Researcher: The target is a DUF2115 family protein from Eubacteriales, possibly one domain of it: MKLSQLITKLKYEITPKKWELLESRDSTIKISEHNRKTLLEMKNTQITKDKEVSTDVINDLKLELETYLNKYMAEDKKDHKWIIISSLYLTYVKEMPMHPIDKLNIKVVKENNKVIYYCPFRTGEGVCKYCVCQNGVGCV

The starting design is a 64-residue minibinder: MSERRREALARLSRLGQSYETYRAVVGAAGPDPERLDALIEARGKSPEVARILRRAWFLKVHVE

The two are predicted to dock like this:
Amino acid sequence: MKLSQLITKLKYEITPKKWELLESRDSTIKISEHNRKTLLEMKNTQITKDKEVSTDVINDLKLELETYLNKYMAEDKKDHKWIIISSLYLTYVKEMPMHPIDKLNIKVVKENNKVIYYCPFRTGEGVCKYCVCQNGVGCV
Amino acid sequence: MSERRREALARLSRLGQSYETYRAVVGAAGPDPERLDALIEARGKSPEVARILRRAWFLKVHVE
């Protein structure tokens, strides 16, 4: 799946009415400020380098996020959509952590023209399986 | 403490759970969901209490 296809699909999952509610900070939408800012950024993001990411990889992460949220946020299913859309965008389009970098004490290291994110609660470069907001990033 | 976490504490209190239970489970788990689940299981909490504790933990770690 090309990134342009992914971002179009993600944008289309939010109705025009829901976009208006996000922009106005309407209290009927229970969304974190981080996810709200992320979705609003995504709305205006244009793909300049349309690389391809495996559809199976994207679907596997989406399933992991759904499973995790269904267990730990079982009573908040309507909020899952915002978290999943934001997380897929951050992971594949932005190549950034799902969490706000400064909130979880994530170390940012610039090395040989690439940016590496270290999370104190996970080691390695993989998605943090147990932290929805850290899936898809390296950890300290 | 956020309004959502205060609500979770009130729900726990109505189910006979102390503030000590909240701290011993949610506080002691840190960022690790497997440790959270182990603490919940060790204390023998009902499914309803477990859902409330997991939600409070999620809000603490990921949202707040």
């Amino acid at each position: 799946m090309k990134l342009s296809q992914l971002i179009t699909k993600l944008k289309y999952e939010i109705t025009p009415k829901k976009w208006e509610l996000l922009e106005s900070r309407d209290s009927t939408i229970k969304i974190s400020e981080h996810n709200r800012k992320t979705l609003l950024e995504m709305k205006n993001t244009q793909i300049t380098k349309d690389k391809e990411v495996s559809t199976d990889v994207i679907n596997d992460l989406k399933l992991e996020l759904e499973t995790y949220l269904n267990k730990y946020m079982a009573e908040d299913k309507k909020d899952h959509k915002w978290i999943i859309i934001s997380s897929l965008y951050l992971t594949y389009v932005k190549e950034m952590p799902m969490h706000p970098i400064d909130k979880l004490n994530i170390k940012v290291v610039k090395e040989n023209n690439k940016v590496i994110y270290y999370c104190p609660f996970r080691t390695g470069e993989g998605v943090c399986k147990y932290c929805v907001c850290q899936n898809g990033v390296g950890c300290v | 403490m956020s309004e959502r976490r205060r609500e979770a504490l009130a729900r726990l209190s109505r189910l006979g759970q102390s503030y000590e239970t909240y701290r011993a489970v949610v506080g002691a788990a840190g960022p690790d969901p497997e440790r959270l689940d182990a603490l919940i299981e060790a204390r023998g909490k009902s499914p309803e209490v477990a859902r409330i504790l997991r939600r409070a933990w999620f809000l603490k770690v990921h949202v707040e």

Where does it sit?

Modeller: Its third and fourth helices meet a patch around the target's Tyr68 and Tyr72, bordered by Lys71, Met73, Glu75 and Asp76. Every structure and outcome here is a computed prediction, with nothing measured in an assay.

Researcher: In the first trial, is L36I with D37R and R54E a gain-of-affinity change?

Modeller: No, predicted affinity falls, and no reliable pose emerges. All three original residues contact the target's Tyr72, and Asp37 also forms a salt bridge with its Lys71. Arginine there could repel that lysine, though the mutations are not separated.

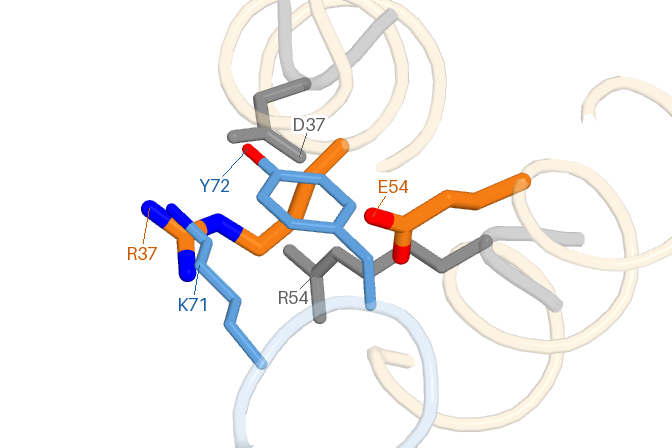
R54E and D37R, laid onto the earlier pose by target Lys71 and Tyr72, with old side chains gray, new ones orange and target residues blue. Only one of the repeated predictions is pictured each time, with dashes for its possible hydrogen bonds; the text follows the consensus of the predictions, so the two can differ.

Researcher: Verdict on E34Q, F58Q and V63I?

Modeller: Strongly detrimental in the prediction, leaving the pose uncertain. The binder's Glu34 and Val63 make little contact, but Phe58 nestles among the target's Tyr68, Leu69, Tyr72, Met73 and Ile83. Polar glutamine in that hydrophobic pocket is the likeliest cause.

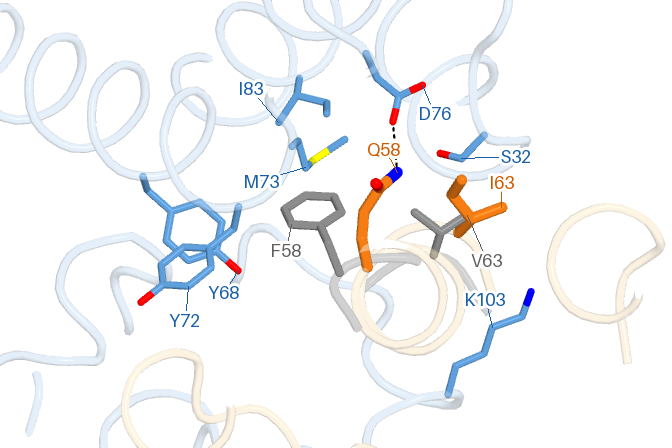
F58Q and V63I, with target Ser32, Tyr68, Tyr72, Met73 and Ile83.

Researcher: How do P33K, R54W and F58W affect binding strength?

Modeller: Predicted strength decreases, without a dependable pose. All three original residues lie against the target's Tyr72, and Pro33 and Phe58 also meet its Tyr68. Larger side chains may crowd these rings, but no single mutation can be blamed.

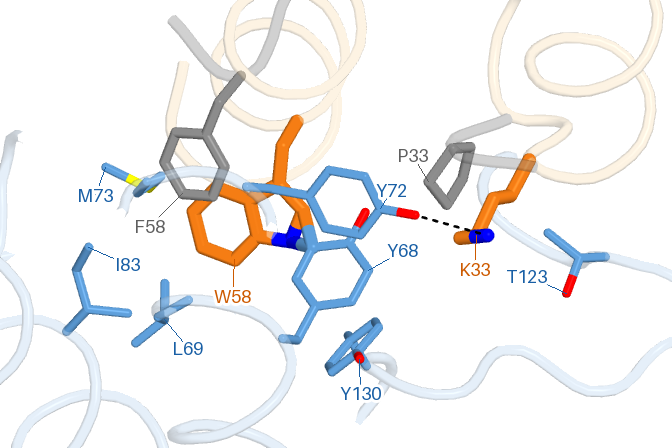
F58W and P33K, with target Tyr68, Tyr72, Met73 and Tyr130.

Researcher: If we introduce D37I, should we expect improvement?

Modeller: No, expect no meaningful change, so it is not kept. Isoleucine only grazes the target's Lys71 and Tyr72, giving up aspartate's salt bridge and hydrogen bond. New contacts may compensate: binder Leu59 reaches target Met73, and binder Val61 reaches target Phe121.

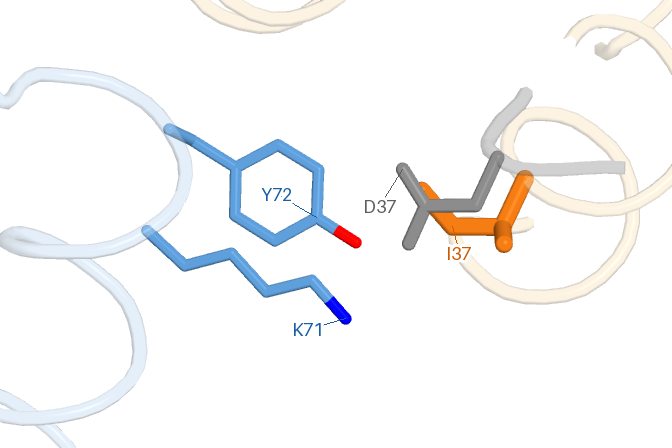
D37I, with target Lys71 and Tyr72.

Researcher: True or false: R4I, R11E and R55Q would boost affinity.

Modeller: False; predicted affinity goes down, and the placement becomes unreliable. Arg4 rests on the target's Lys30, while Arg11 and Arg55 pair with its Glu75 and Asp76. Removing both positive partners and adding a glutamate plausibly suits this acidic loop poorly.

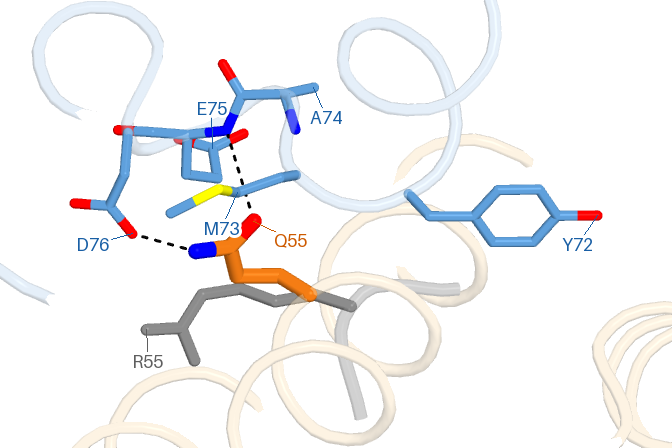
R55Q, with target Met73, Glu75 and Asp76.

Researcher: Do P33L, R51E and F58P give a gain in affinity?

Modeller: No, predicted affinity drops sharply, with no trustworthy pose. Proline at 58 would remove the pocket-filling ring and could disrupt the fourth helix. Pro33's fit against the target's tyrosines is also at stake, and Glu51 would bring negative charge near the target's Glu75.

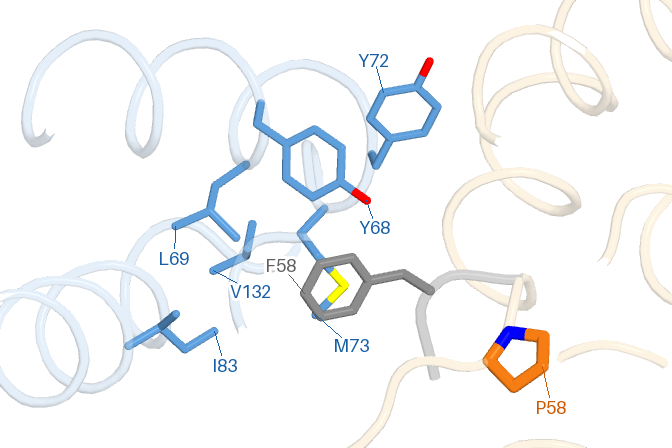
F58P, laid onto the earlier pose, with target Tyr68, Leu69, Tyr72, Met73 and Ile83.

Researcher: Verdict on R4F, E34Y and H62S?

Modeller: Predicted to be very detrimental, with the pose unresolved. His62 hydrogen-bonds to the target's Tyr68 and His99, and serine is probably too short to do the same. The new rings at binder positions 4 and 34 may also contribute.

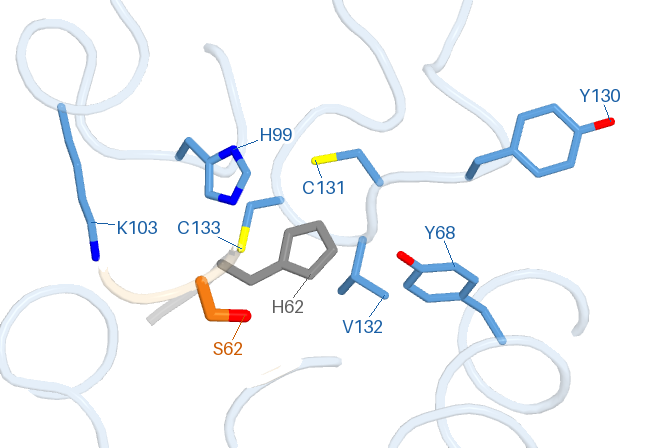
H62S, laid onto the earlier pose, with target Tyr68, His99 and Tyr130.

Researcher: What is the impact of R4K, D37H and F58L?

Modeller: Modelled binding strength decreases greatly, and no convincing pose remains. Lys4 keeps its charge, while His37 gives up the charge that pairs with the target's Lys71. Since D37I is tolerated, I suspect Leu58, which is hydrophobic but lacks phenylalanine's broad, flat ring.

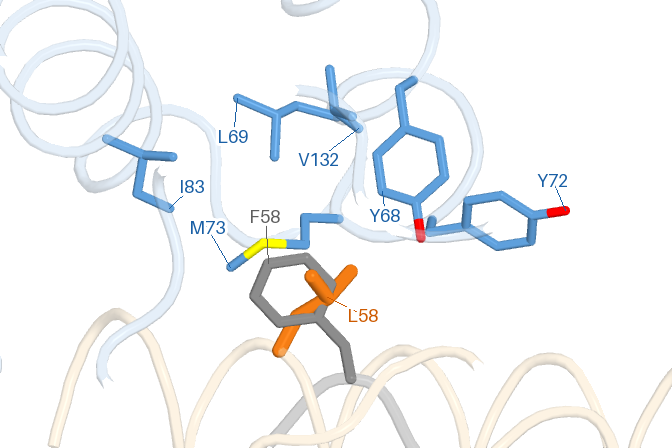
F58L, with target Tyr68, Leu69, Tyr72, Met73 and Ile83.

Researcher: Should we expect R55I to improve the binder?

Modeller: Yes, a large improvement is expected, and this becomes the running best. Position 55, in the fourth helix, trades a salt bridge with the target's Asp76 for packing against its Met73 and Glu75. Binder Arg51 also settles against target Ala74. A compact hydrophobic side chain may fit this loop snugly, outweighing an exposed charge pair.

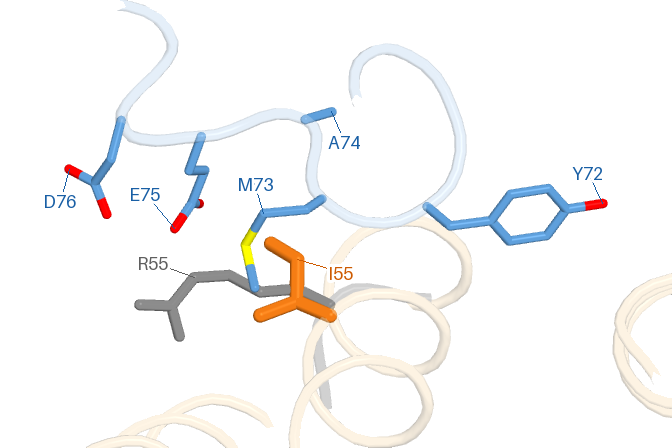
R55I, with target Met73, Ala74, Glu75 and Asp76.

Researcher: True or false: adding H62Y would raise affinity.

Modeller: False; computed affinity goes far down, and the pose is no longer credible. Histidine links the target's Tyr68 and His99 through hydrogen bonds. Tyrosine is longer and lacks the ring nitrogens, so, taken with the serine variant, this suggests a need for histidine's particular geometry.

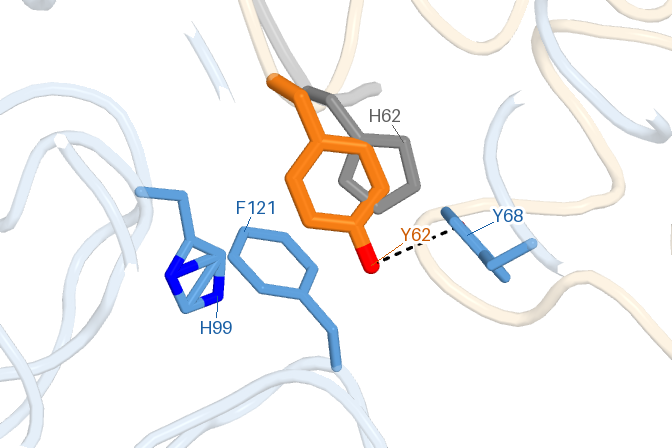
H62Y, with target Tyr68, His99 and Phe121.

Researcher: Is R4Y with I55R and V63L a gain-of-affinity change?

Modeller: Yes, predicted affinity improves, making this the running best. Tyr4 and Leu63 both lie against the target's Lys30, and Leu63 also meets its Ser32, which valine only brushes. The restored Arg55 forms salt bridges with the target's Glu75 and Asp76, despite sitting near its Lys30. Added packing on the Lys30 loop may explain the gain, but the credit belongs to the set.

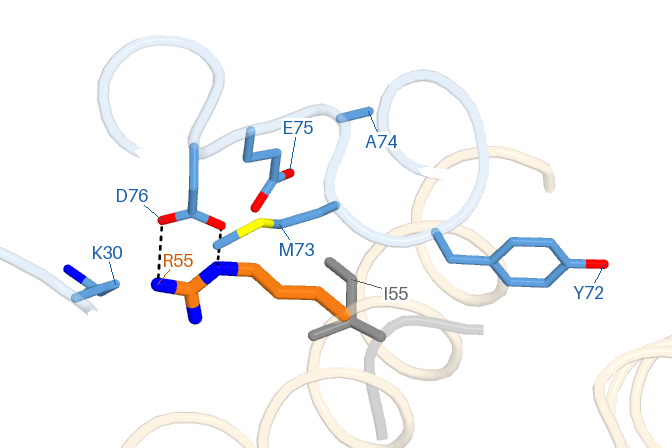
I55R, with target Lys30, Met73, Glu75 and Asp76.

Researcher: Verdict on R23E?

Modeller: Neutral in the prediction, and not carried forward. This second-helix position has no lasting target contact with either charge. Elsewhere, binder Asp32 gains a contact with target Thr123, while binder Pro33 loses one with target Tyr130.

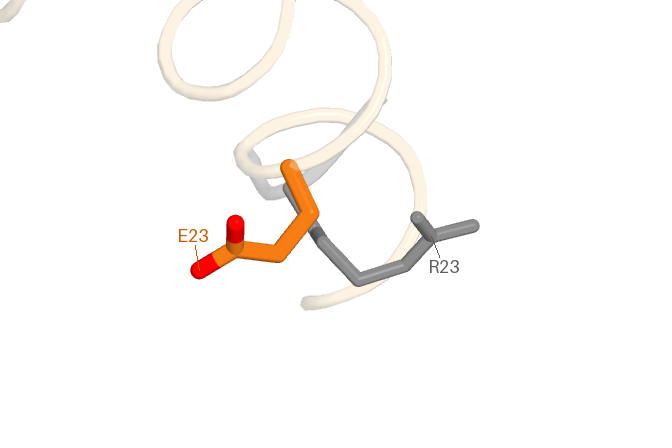
R23E, with no target residue near enough to draw.

Researcher: How do D32Q, R55Y and L63I change binding strength?

Modeller: Predicted strength decreases steeply. Tyr55 packs against the target's Met73 and Glu75 and hydrogen-bonds to its Asp76, but the salt bridges go. Ile63 shifts from the target's Lys30 and Ser32 to its Ile31. Binder Gln32 gains hydrogen bonds to the target backbone around Phe121. The contacts alone do not explain so large a fall, since Ile55 does well without salt bridges.

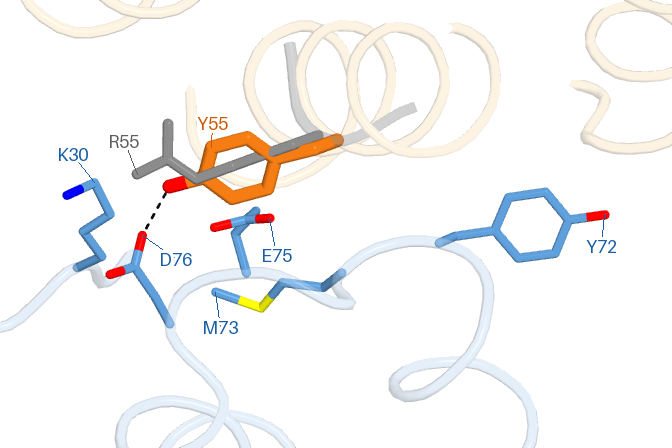
R55Y, with target Lys30, Met73, Glu75 and Asp76.

Researcher: With D32S, R51A and R55E, should we expect improvement?

Modeller: No, expect a large decline. Binder Ser32, like the aspartate, makes no stable contact, and Ala51 loses most of arginine's contact with the target's Glu75. Glu55 hydrogen-bonds to the target backbone but puts negative charge beside its Asp76. Repulsion is a plausible cause, and binder Trp57 also loses contact with target Tyr68.

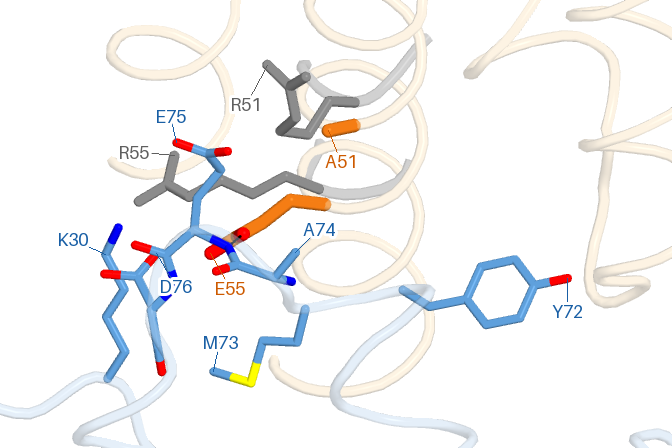
R55E and R51A, with target Ala74, Glu75 and Asp76.

Researcher: True or false: F58K would boost affinity.

Modeller: False; predicted affinity plunges, and no firm pose is found. This mutation isolates position 58. Lysine would remove the ring and bury a charge in the target's hydrophobic pocket, and the missing phenylalanine fits the declines in every other variant here.

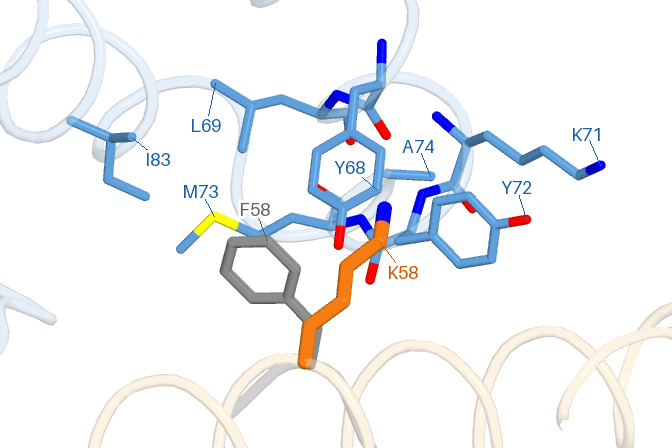
F58K, laid onto the earlier pose, with target Tyr68, Leu69, Tyr72, Met73 and Ile83.

Researcher: Is L59W a gain-of-affinity mutation?

Modeller: No, predicted affinity is about unchanged, so leucine stays. Tryptophan reaches the target's Lys30 and Ile31, where leucine makes no regular contact. However, binder Leu63 leaves target Lys30 for Ile83, and binder Arg55 loses its salt bridge with target Glu75. The gains and losses may cancel.

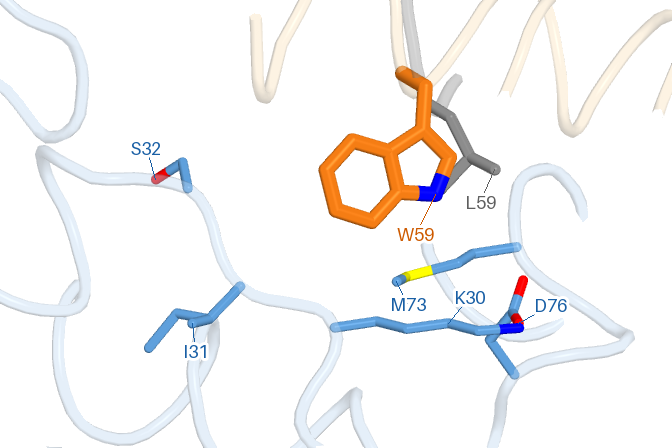
L59W, with target Lys30, Ile31 and Ser32.

Researcher: Verdict on Y4R, Q17H and E64D?

Modeller: Predicted to be neutral, and not kept. Arg4 rests on the target's Lys30 as tyrosine does, position 17 stays off the interface, and Asp64 keeps the backbone hydrogen bond to the target's Lys103. Tyr4 therefore seems dispensable, hinting that Leu63 matters more in the earlier gain.

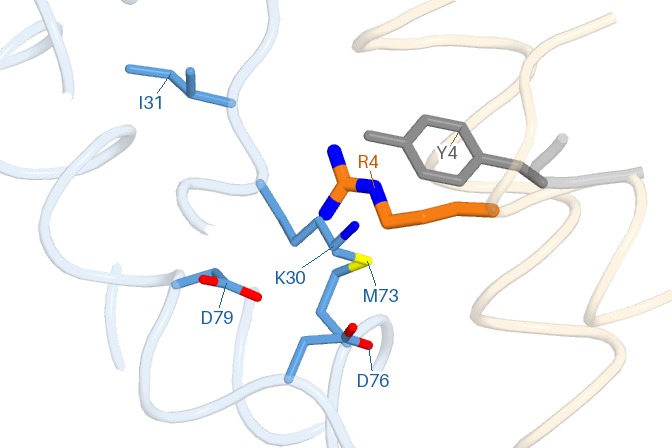
Y4R, with target Lys30, Ile31 and Asp76.

Researcher: Which design is best overall?

Modeller: The one from the R4Y, I55R and V63L trial, which differs from the start only by R4Y and V63L. It is predicted to bind far better, with a confidently modelled interface: MSEYRREALARLSRLGQSYETYRAVVGAAGPDPERLDALIEARGKSPEVARILRRAWFLKVHLE

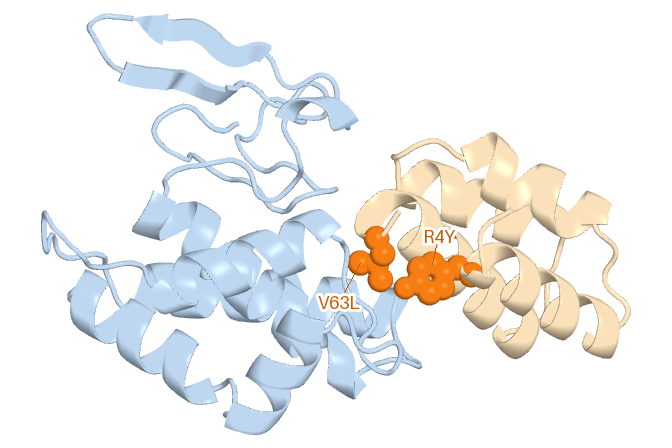
The final complex, with the target pale blue, the binder pale orange and side chains that differ from the start as orange spheres.

Researcher: What does this target want from a binder?

Modeller: The predictions favor phenylalanine at 58 in the hydrophobic pocket and histidine at 62 between the target's Tyr68 and His99. Binder Pro33, Leu36 and Trp57 pack around the target's Tyr72, though none is varied alone. They also favor leucine at 63, with tyrosine or arginine at 4, against the target's Lys30 loop. Position 55 suits isoleucine for packing or arginine for pairing with the target's Glu75 and Asp76, while 37 tolerates aspartate or isoleucine. They argue against replacing Phe58 or His62 and, less firmly, against acidic residues facing the target's acidic loop.